# Mutating a minibinder against flagellar FliJ

The target was the flagellar FliJ protein from Idiomarinaceae.

Target sequence: MTSAALEILTDLAREARDKAGQLLASDRRNQHQIEQQQELLLNYRAEYAQQLQDLMMAGIDPVTLQNYRQFLMSLDDSILQASRALHQQTQKVKQSQNQWQQEQKKLSSFTTLNDRRAAAERVKENRKEQRLNDEFASQRHGRSTGLSLVKPENKD

Starting minibinder: MTVAEIERQLREARRAERNLKRLMRSTADNPPVNEKLADSLAIVRQMIEELERRLAAARRAARR

Computed backbone of the complex, before any changes:
């Protein structure tokens, strides 16, 4: 794979990771909003349950009692639906997080390949510098044979 | 039931109505919750109408 091709694939993987991150952030914000809605519903339910208890202690007529009971039941239905929405949104967050992790793993694979190529280039540069230093030391001792090109393979 | 007691319950019911309207706006993107809140709102509006009728009757009785 060419250096230019690896850079293009790395850039594409970074863009995909960033898009997945934006989706994950959006799904987490939606999850928080549903959590807040559920908390408000629970607080209202508790408030009106206390009001009903106070009215019952003070003497409540049957029509008022029935209306409060119907109201609390309707709030319980709303809380149930909020709990279902929260469960569904939590699954969406898991999916978005898994997708982000997959894209991050893919990006890390390309950056690992780039790191290995950079390390290989450093080894080549170090070996080139060592050969030049050795040749310089040989020239200081009056020898001109420092460019002996003995190789393991037969090269003409 | 006294005028003061009816007035107190009416203030509480009207506050519940305002709270439910606010919740319905904040849950517009969640139709199943929003629909159940609409049911709750209808019940509170019935309570308000009943309390207003009782208040009018109690005020008439107190003026006698």
């Amino acid at each position: 794979m060419t250096s230019a091709a690896l850079e293009i694939l790395t850039d594409l993987a970074r863009e995909a990771r960033d898009k997945a991150g934006q989706l994950l952030a959006s799904d987490r914000r939606n999850q928080h909003q549903i959590e807040q809605q559920q908390e408000l519903l629970l607080n209202y339910r508790a408030e009106y349950a206390q009001q009903l208890q106070d009215l019952m202690m003070a003497g409540i007529d049957p029509v008022t009692l029935q209306n409060y009971r119907q109201f609390l039941m309707s709030l319980d239905d709303s809380i149930l639906q909020a709990s279902r929405a929260l469960h569904q949104q939590t699954q969406k967050v898991k999916q978005s997080q898994n997708q982000w992790q997959q894209e991050q793993k893919k990006l890390s694979s390309f950056t690992t390949l780039n790191d290995r190529r950079a390390a290989a280039e450093r080894v080549k540069e170090n070996r080139k510098e060592q050969r030049l230093n050795d040749e310089f030391a040989s020239q200081r001792h009056g020898r001109s044979t420092g460019l002996s090109l003995v190789k393991p393979e037969n090269k003409d | 039931m006294t005028v003061a007691e009816i007035e107190r319950q009416l203030r509480e019911a009207r506050r519940a109505e305002r709270n439910l309207k606010r919740l319905m706006r904040s849950t517009a993107d969640n139709p199943p919750v929003n629909e159940k809140l609409a049911d709750s709102l209808a019940i509170v509006r019935q309570m308000i109408e009943e309390l207003e009728r009782r208040l009018a009757a109690a005020r008439r009785a107190a003026r006698r």

All structures and binding outcomes here were predicted from models of the complex, not measured.

Round 1. P32A replaced a proline in the binder's second helix that rested against the target's Gln81. Predicted binding was essentially unchanged. Alanine touched the same glutamine, suggesting that this contact did not need the proline ring. Elsewhere, binder Glu12 settled against target Gln51, and binder Glu50 lost its packing with target Val63. The starting design remained the reference, the best design so far and the basis for the next mutation.

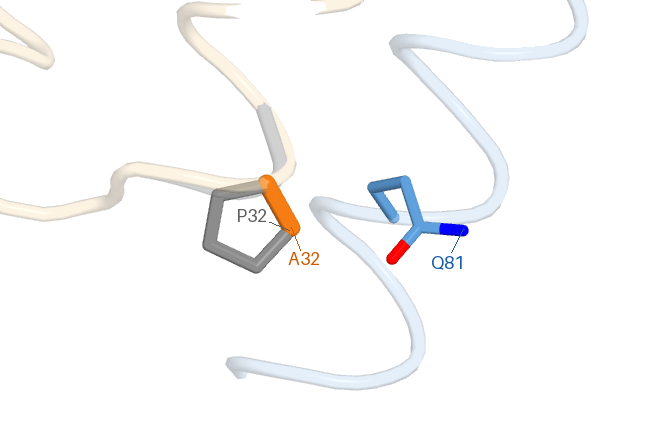
P32A beside target Gln81, with the old side chain in gray, the new one in orange and the target residue in blue. Throughout, dashed lines are the polar contacts of just the one model drawn; some don't hold up in repeat predictions, and the text doesn't count them.

Round 2. M47K put lysine in place of a second-helix methionine that lay against the target's Asn67 and Tyr68. The modelled interaction became much weaker. The variant could not be placed reliably on the target, so its contacts were unknown, but the cost of partly burying a charge is a likely cause.

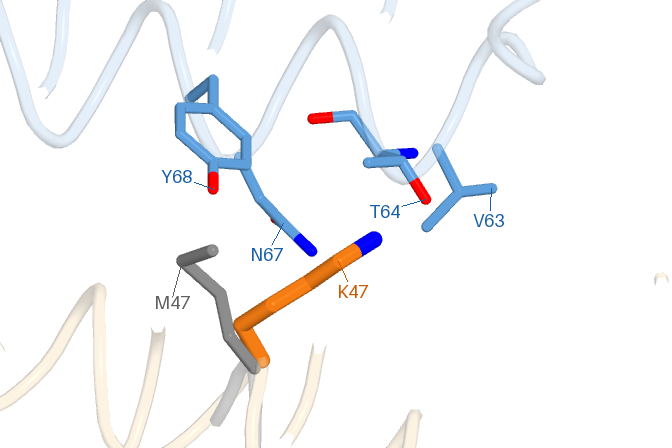
M47K superimposed on the reference pose, with target Val63, Thr64, Asn67 and Tyr68.

Round 3. In the binder's first helix, E12V changed a glutamate that only grazed target Gln51 and Tyr68. There was no appreciable predicted gain or loss, and the reference stayed. Valine did pack against Gln51, but that contact apparently added little.

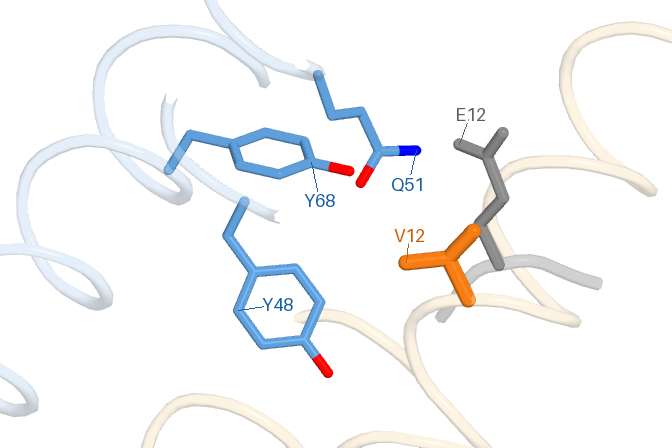
E12V with the target's Tyr48, Gln51 and Tyr68.

Round 4. E50R reversed a charge on the second helix. The glutamate had touched target Val63 and hydrogen-bonded to Asn67, while sitting near the target's similarly charged Asp61. The mutation was predicted to impair binding. No dependable pose emerged; perhaps the glutamate's contacts were worth more than any attraction between arginine and Asp61.

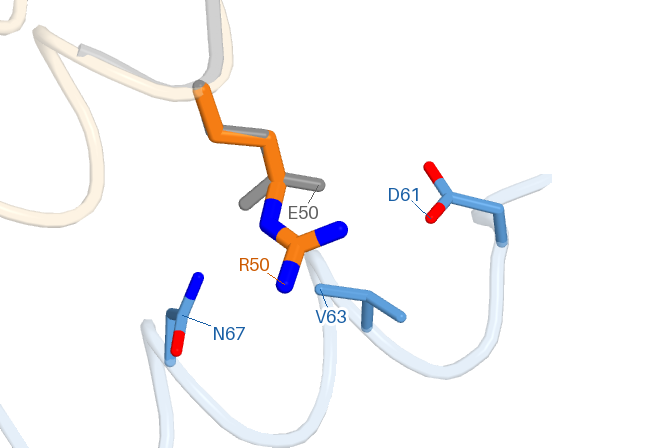
E50R overlaid on the reference pose, near target Asp61, Val63 and Asn67.

Round 5. L23F and T27I altered the first helix together. Leucine had nestled against the target's Leu40, Leu41 and Tyr44, and threonine against its Gln37. The pair gave a predicted loss. The new contacts were uncertain, and although a phenyl ring may have fitted poorly in the leucine's space, either mutation could have been responsible.

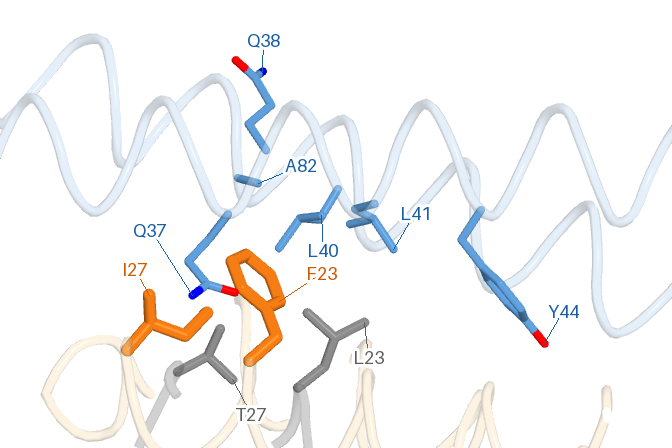
L23F and T27I among target Gln37, Gln38, Leu40, Leu41, Tyr44 and Ala82.

Round 6. A16I enlarged a first-helix alanine that touched target Tyr48. Alongside it, R54D replaced a second-helix arginine that formed a salt bridge with target Asp61 and a hydrogen bond with Thr64. Together they were predicted to destabilize the complex severely. With no trustworthy pose, the cause is an inference: aspartate could repel Asp61, and isoleucine could crowd Tyr48.

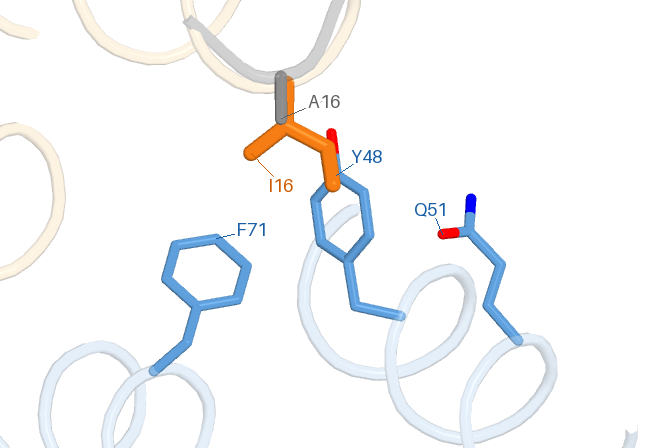
A16I placed on the reference pose, with target Tyr48, Gln51 and Phe71.

Round 7. L20R exchanged a first-helix leucine, which leaned on the target's Phe71, for arginine. A large predicted loss followed. The binder's position was left unresolved, but a long, charged side chain probably suited this hydrophobic surface poorly.

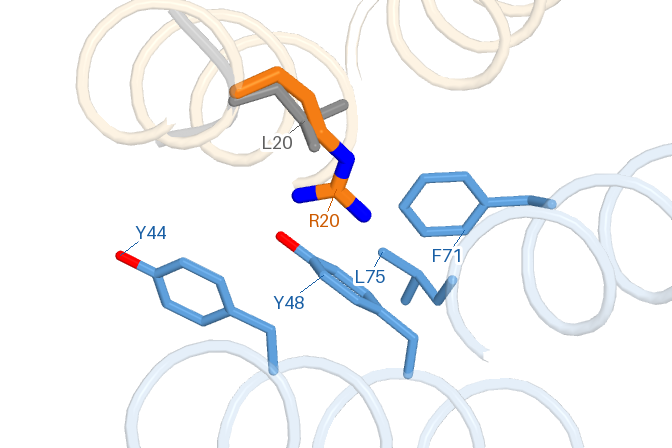
L20R mapped onto the reference pose, beside target Tyr44, Tyr48, Phe71 and Leu75.

Round 8. S40F introduced an aromatic ring on the second helix, where serine had touched target Phe71 and hydrogen-bonded to Ser74. The modelled interaction got weaker, with no clear arrangement for the complex. Phenylalanine lacks the hydroxyl needed for that bond and may also have been too large for the gap.

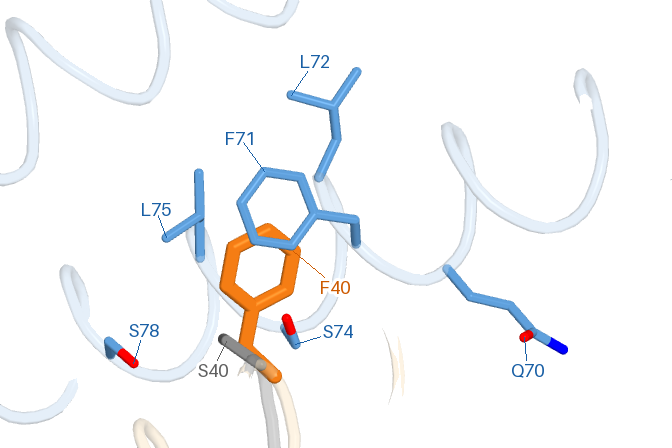
S40F on the reference pose, with target residues including Phe71, Ser74 and Leu75.

Round 9. V33Q and S40Q placed glutamines along the second helix. Valine had contacted the target's Gln81 and Ala82, and serine its Phe71 and Ser74. This combination was predicted to impair binding greatly. Glutamine can form hydrogen bonds, so its length may have been the trouble, though the geometry was uncertain and neither mutation was tested alone.

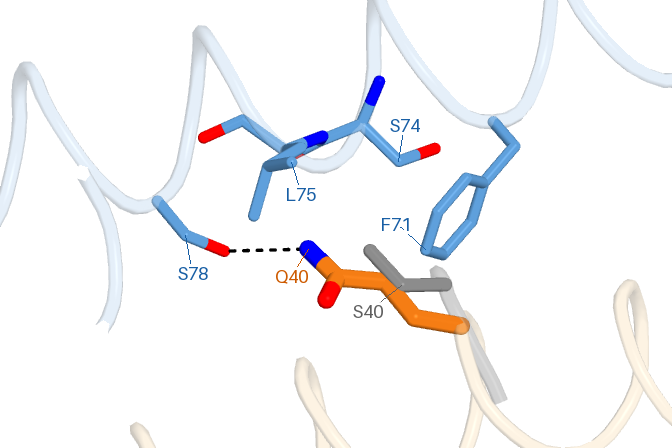
S40Q with target Phe71, Ser74, Leu75 and Ser78.

Round 10. R54M swapped the arginine that bonded to target Asp61 and Thr64 for methionine. The result was a predicted loss. Methionine is long and flexible but uncharged, so the missing salt bridge was a plausible reason, although no reliable pose was available to confirm it.

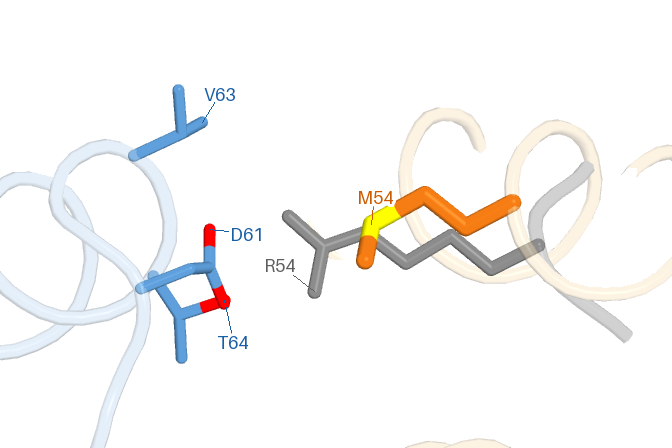
R54M near the target's Asp61, Val63 and Thr64.

Round 11. T27Y and S40Y added a tyrosine to each helix, replacing the threonine beside target Gln37 and the serine facing target Phe71 and Ser74. The modelled interaction weakened sharply. Where the rings would sit remained unclear. Crowding at binder position 40 would agree with round 8, but T27Y may have contributed too.

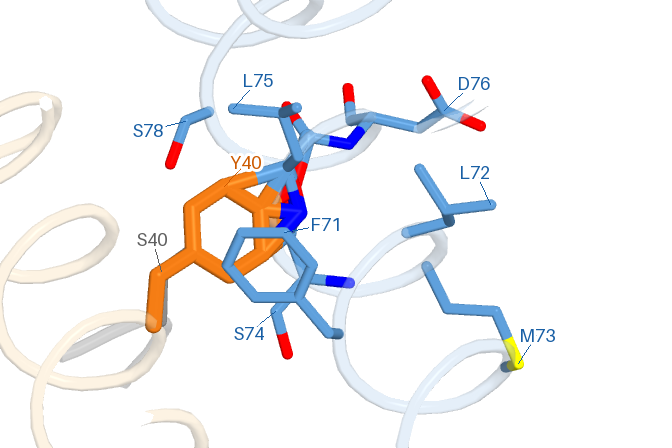
S40Y beside the target stretch from Phe71 to Asp76, plus Ser78.

Round 12. A16V and L20F enlarged neighboring hydrophobic residues on the first helix, which had touched target Tyr48 and Phe71, respectively. The pair was predicted to destabilize the complex. Its contacts could not be established, but since both side chains stayed nonpolar, size or shape was the likelier problem.

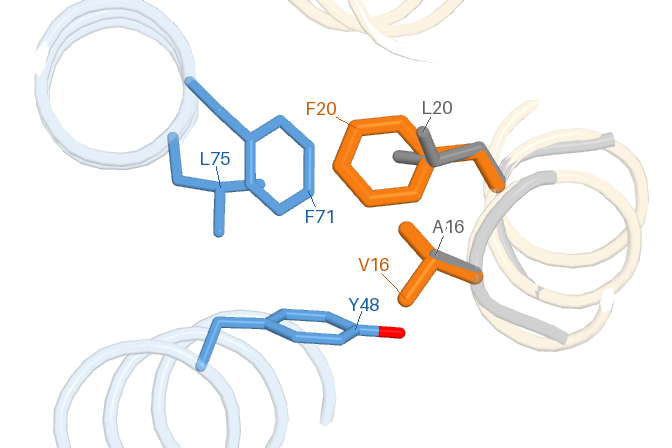
A16V and L20F superimposed on the reference pose, with target Tyr48, Phe71 and Leu75.

Round 13. R54L substituted leucine for the arginine paired with target Asp61 and Thr64. Predicted binding declined, and the binder's placement was uncertain. Like methionine, leucine cannot form a salt bridge, which supported the idea that a hydrophobic side chain was a poor substitute for positive charge here.

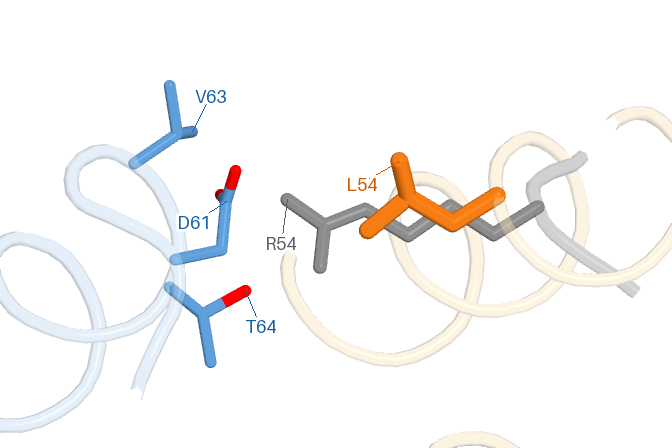
R54L alongside target Asp61, Val63 and Thr64.

Round 14. K36S and L37H changed adjacent second-helix residues. Lysine had lain against target Asp77 and Ser78, while leucine met Ser78 through both packing and a backbone hydrogen bond. The modelled interaction became weaker. A shorter side chain and a more polar one may each have given up packing, but no firm pose showed which mattered.

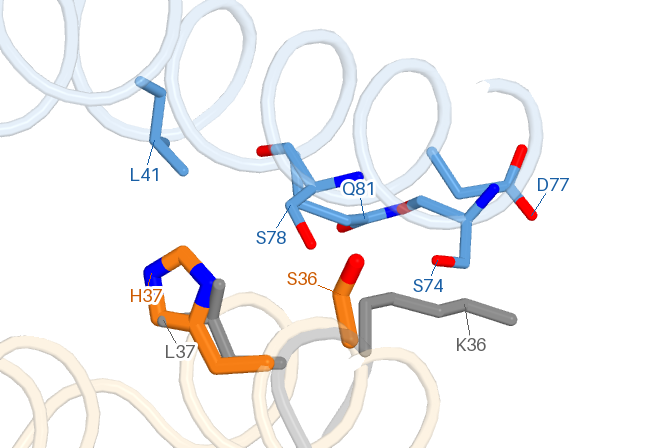
K36S and L37H overlaid on the reference pose, with target Leu41, Ser74, Asp77, Ser78 and Gln81.

Round 15. L23P put proline into the first helix, where leucine had contacted target Leu40, Leu41 and Tyr44. This was predicted to impair binding, and the starting design was still the reference. The new contacts were unresolved, but proline offers less hydrophobic surface and lacks the backbone NH that a helix uses, so both packing and local structure may have suffered.

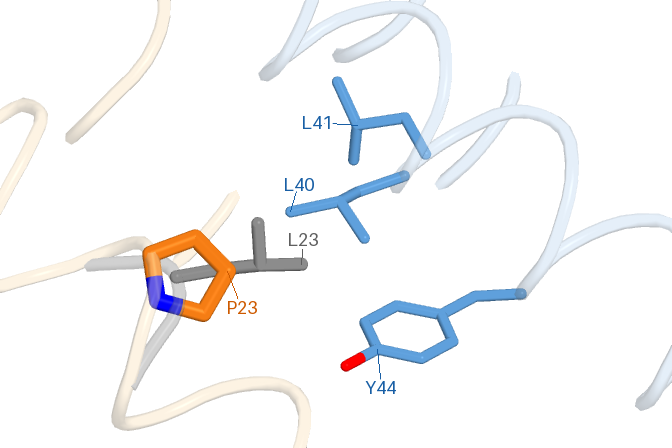
L23P set on the reference pose, facing target Leu40, Leu41 and Tyr44.

Round 16. N30L changed an asparagine in the loop between the binder's helices, where it had only brushed target Gln37 and Ala85. The modelled interaction became much stronger, and this variant became the reference. Leucine packed against target Ile34, while binder Glu50 lost its packing with target Val63. The gain probably came from covering the hydrophobic Ile34 side chain, extending the interface from a position that had offered little.

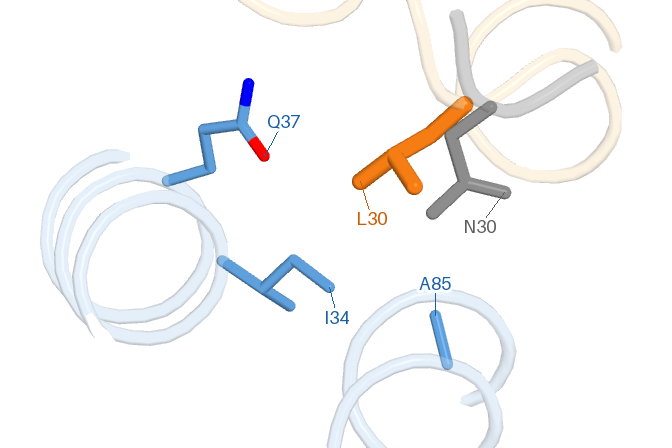
N30L with the target's Ile34, Gln37 and Ala85.

Round 17. S40W and I43F were added to the second helix of the new reference. Serine had contacted the target's Phe71 and Ser74, and isoleucine its Gln70 and Phe71. They brought a large predicted loss and were not kept. The complex had no well-defined pose; the bulky rings may have overfilled the space around Phe71, though their separate effects were unknown.

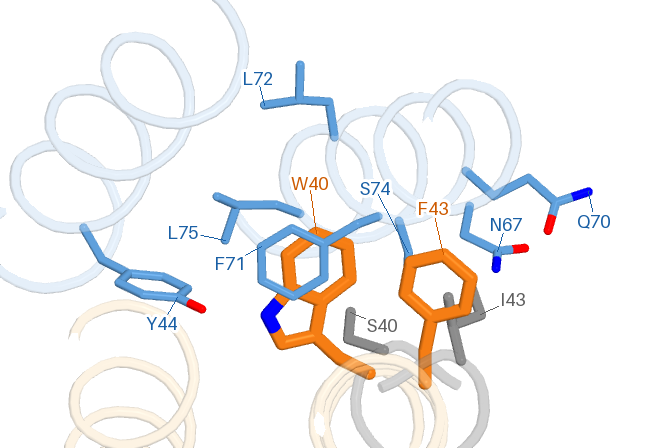
S40W and I43F among target residues including Gln70, Phe71 and Ser74.

Round 18. N19D and P32A were combined on the reference carrying N30L. The first-helix asparagine had packed against target Tyr44 and hydrogen-bonded to Tyr48, and the proline had touched target Gln81. The pair was predicted to stabilize the complex greatly, and both were kept. Aspartate retained the Tyr44 contact and alanine the Gln81 contact. Binder Ala16 gained a backbone hydrogen bond to target Tyr44, binder Leu20 switched from target Phe71 to Tyr44, and binder Val33 reached target Leu41. This resettling may explain the gain, since Asp19's own contacts did not: it lost the Tyr48 bond and sat near the target's negatively charged Glu47. P32A had been neutral in round 1, which hints at N19D, but that test lacked N30L and a joint effect remains possible.

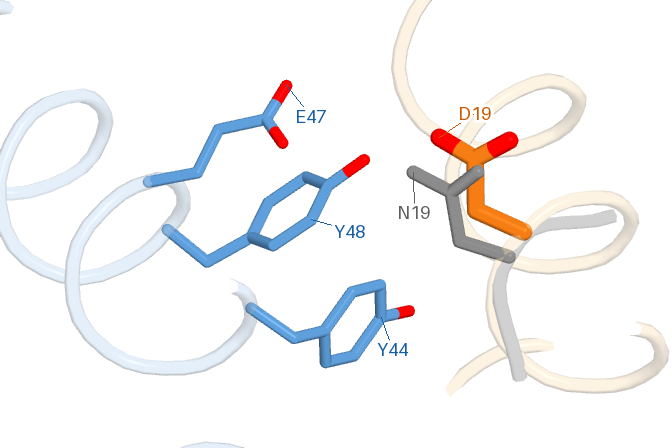
N19D beside target Tyr44, Glu47 and Tyr48.

The best design overall came from round 18. It carried N19D, N30L and P32A, and its confidently modelled interface was predicted to bind much more strongly than that of the starting design.

Final sequence: MTVAEIERQLREARRAERDLKRLMRSTADLPAVNEKLADSLAIVRQMIEELERRLAAARRAARR

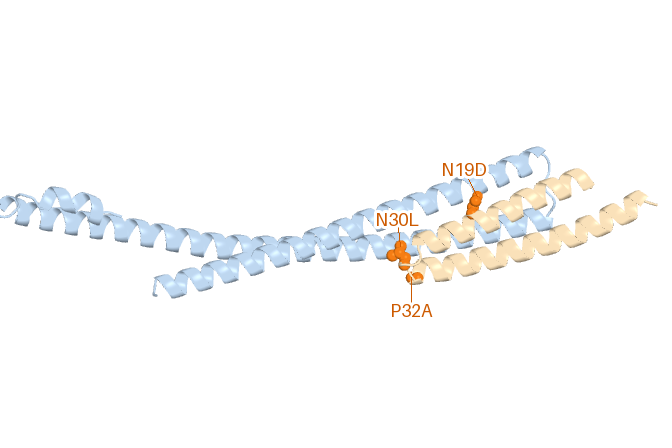
The final complex, with the target in pale blue, the binder in pale orange and the side chains of N19D, N30L and P32A as orange spheres.

Against this target, the predictions favored a closely fitting hydrophobic center. On the binder's first helix, Ala16, Leu20 and Leu23 covered the patch formed by target Leu40, Leu41, Tyr44 and Tyr48. On the second, Val33 and Leu37 also met target Leu41, Ile43 and Val44 lay against target Phe71, and Met47 against target Asn67 and Tyr68. Small or medium nonpolar side chains appeared to suit these positions, although several were changed only in pairs and Val44 never was.

The models also preferred a small hydrogen-bonding serine at binder position 40, opposite target Ser74, and a positive arginine at 54, opposite target Asp61. The predicted gains came from a hydrophobic leucine at loop position 30, reaching target Ile34, and from binder Asp19 together with Ala32.

The predictions argued against positive charge at binder positions 20, 47 and 50, proline at 23, extra bulk at 40 and removal of the charge at 54. Overall, they favored preserving the fit of the center while extending hydrophobic contact at its edge.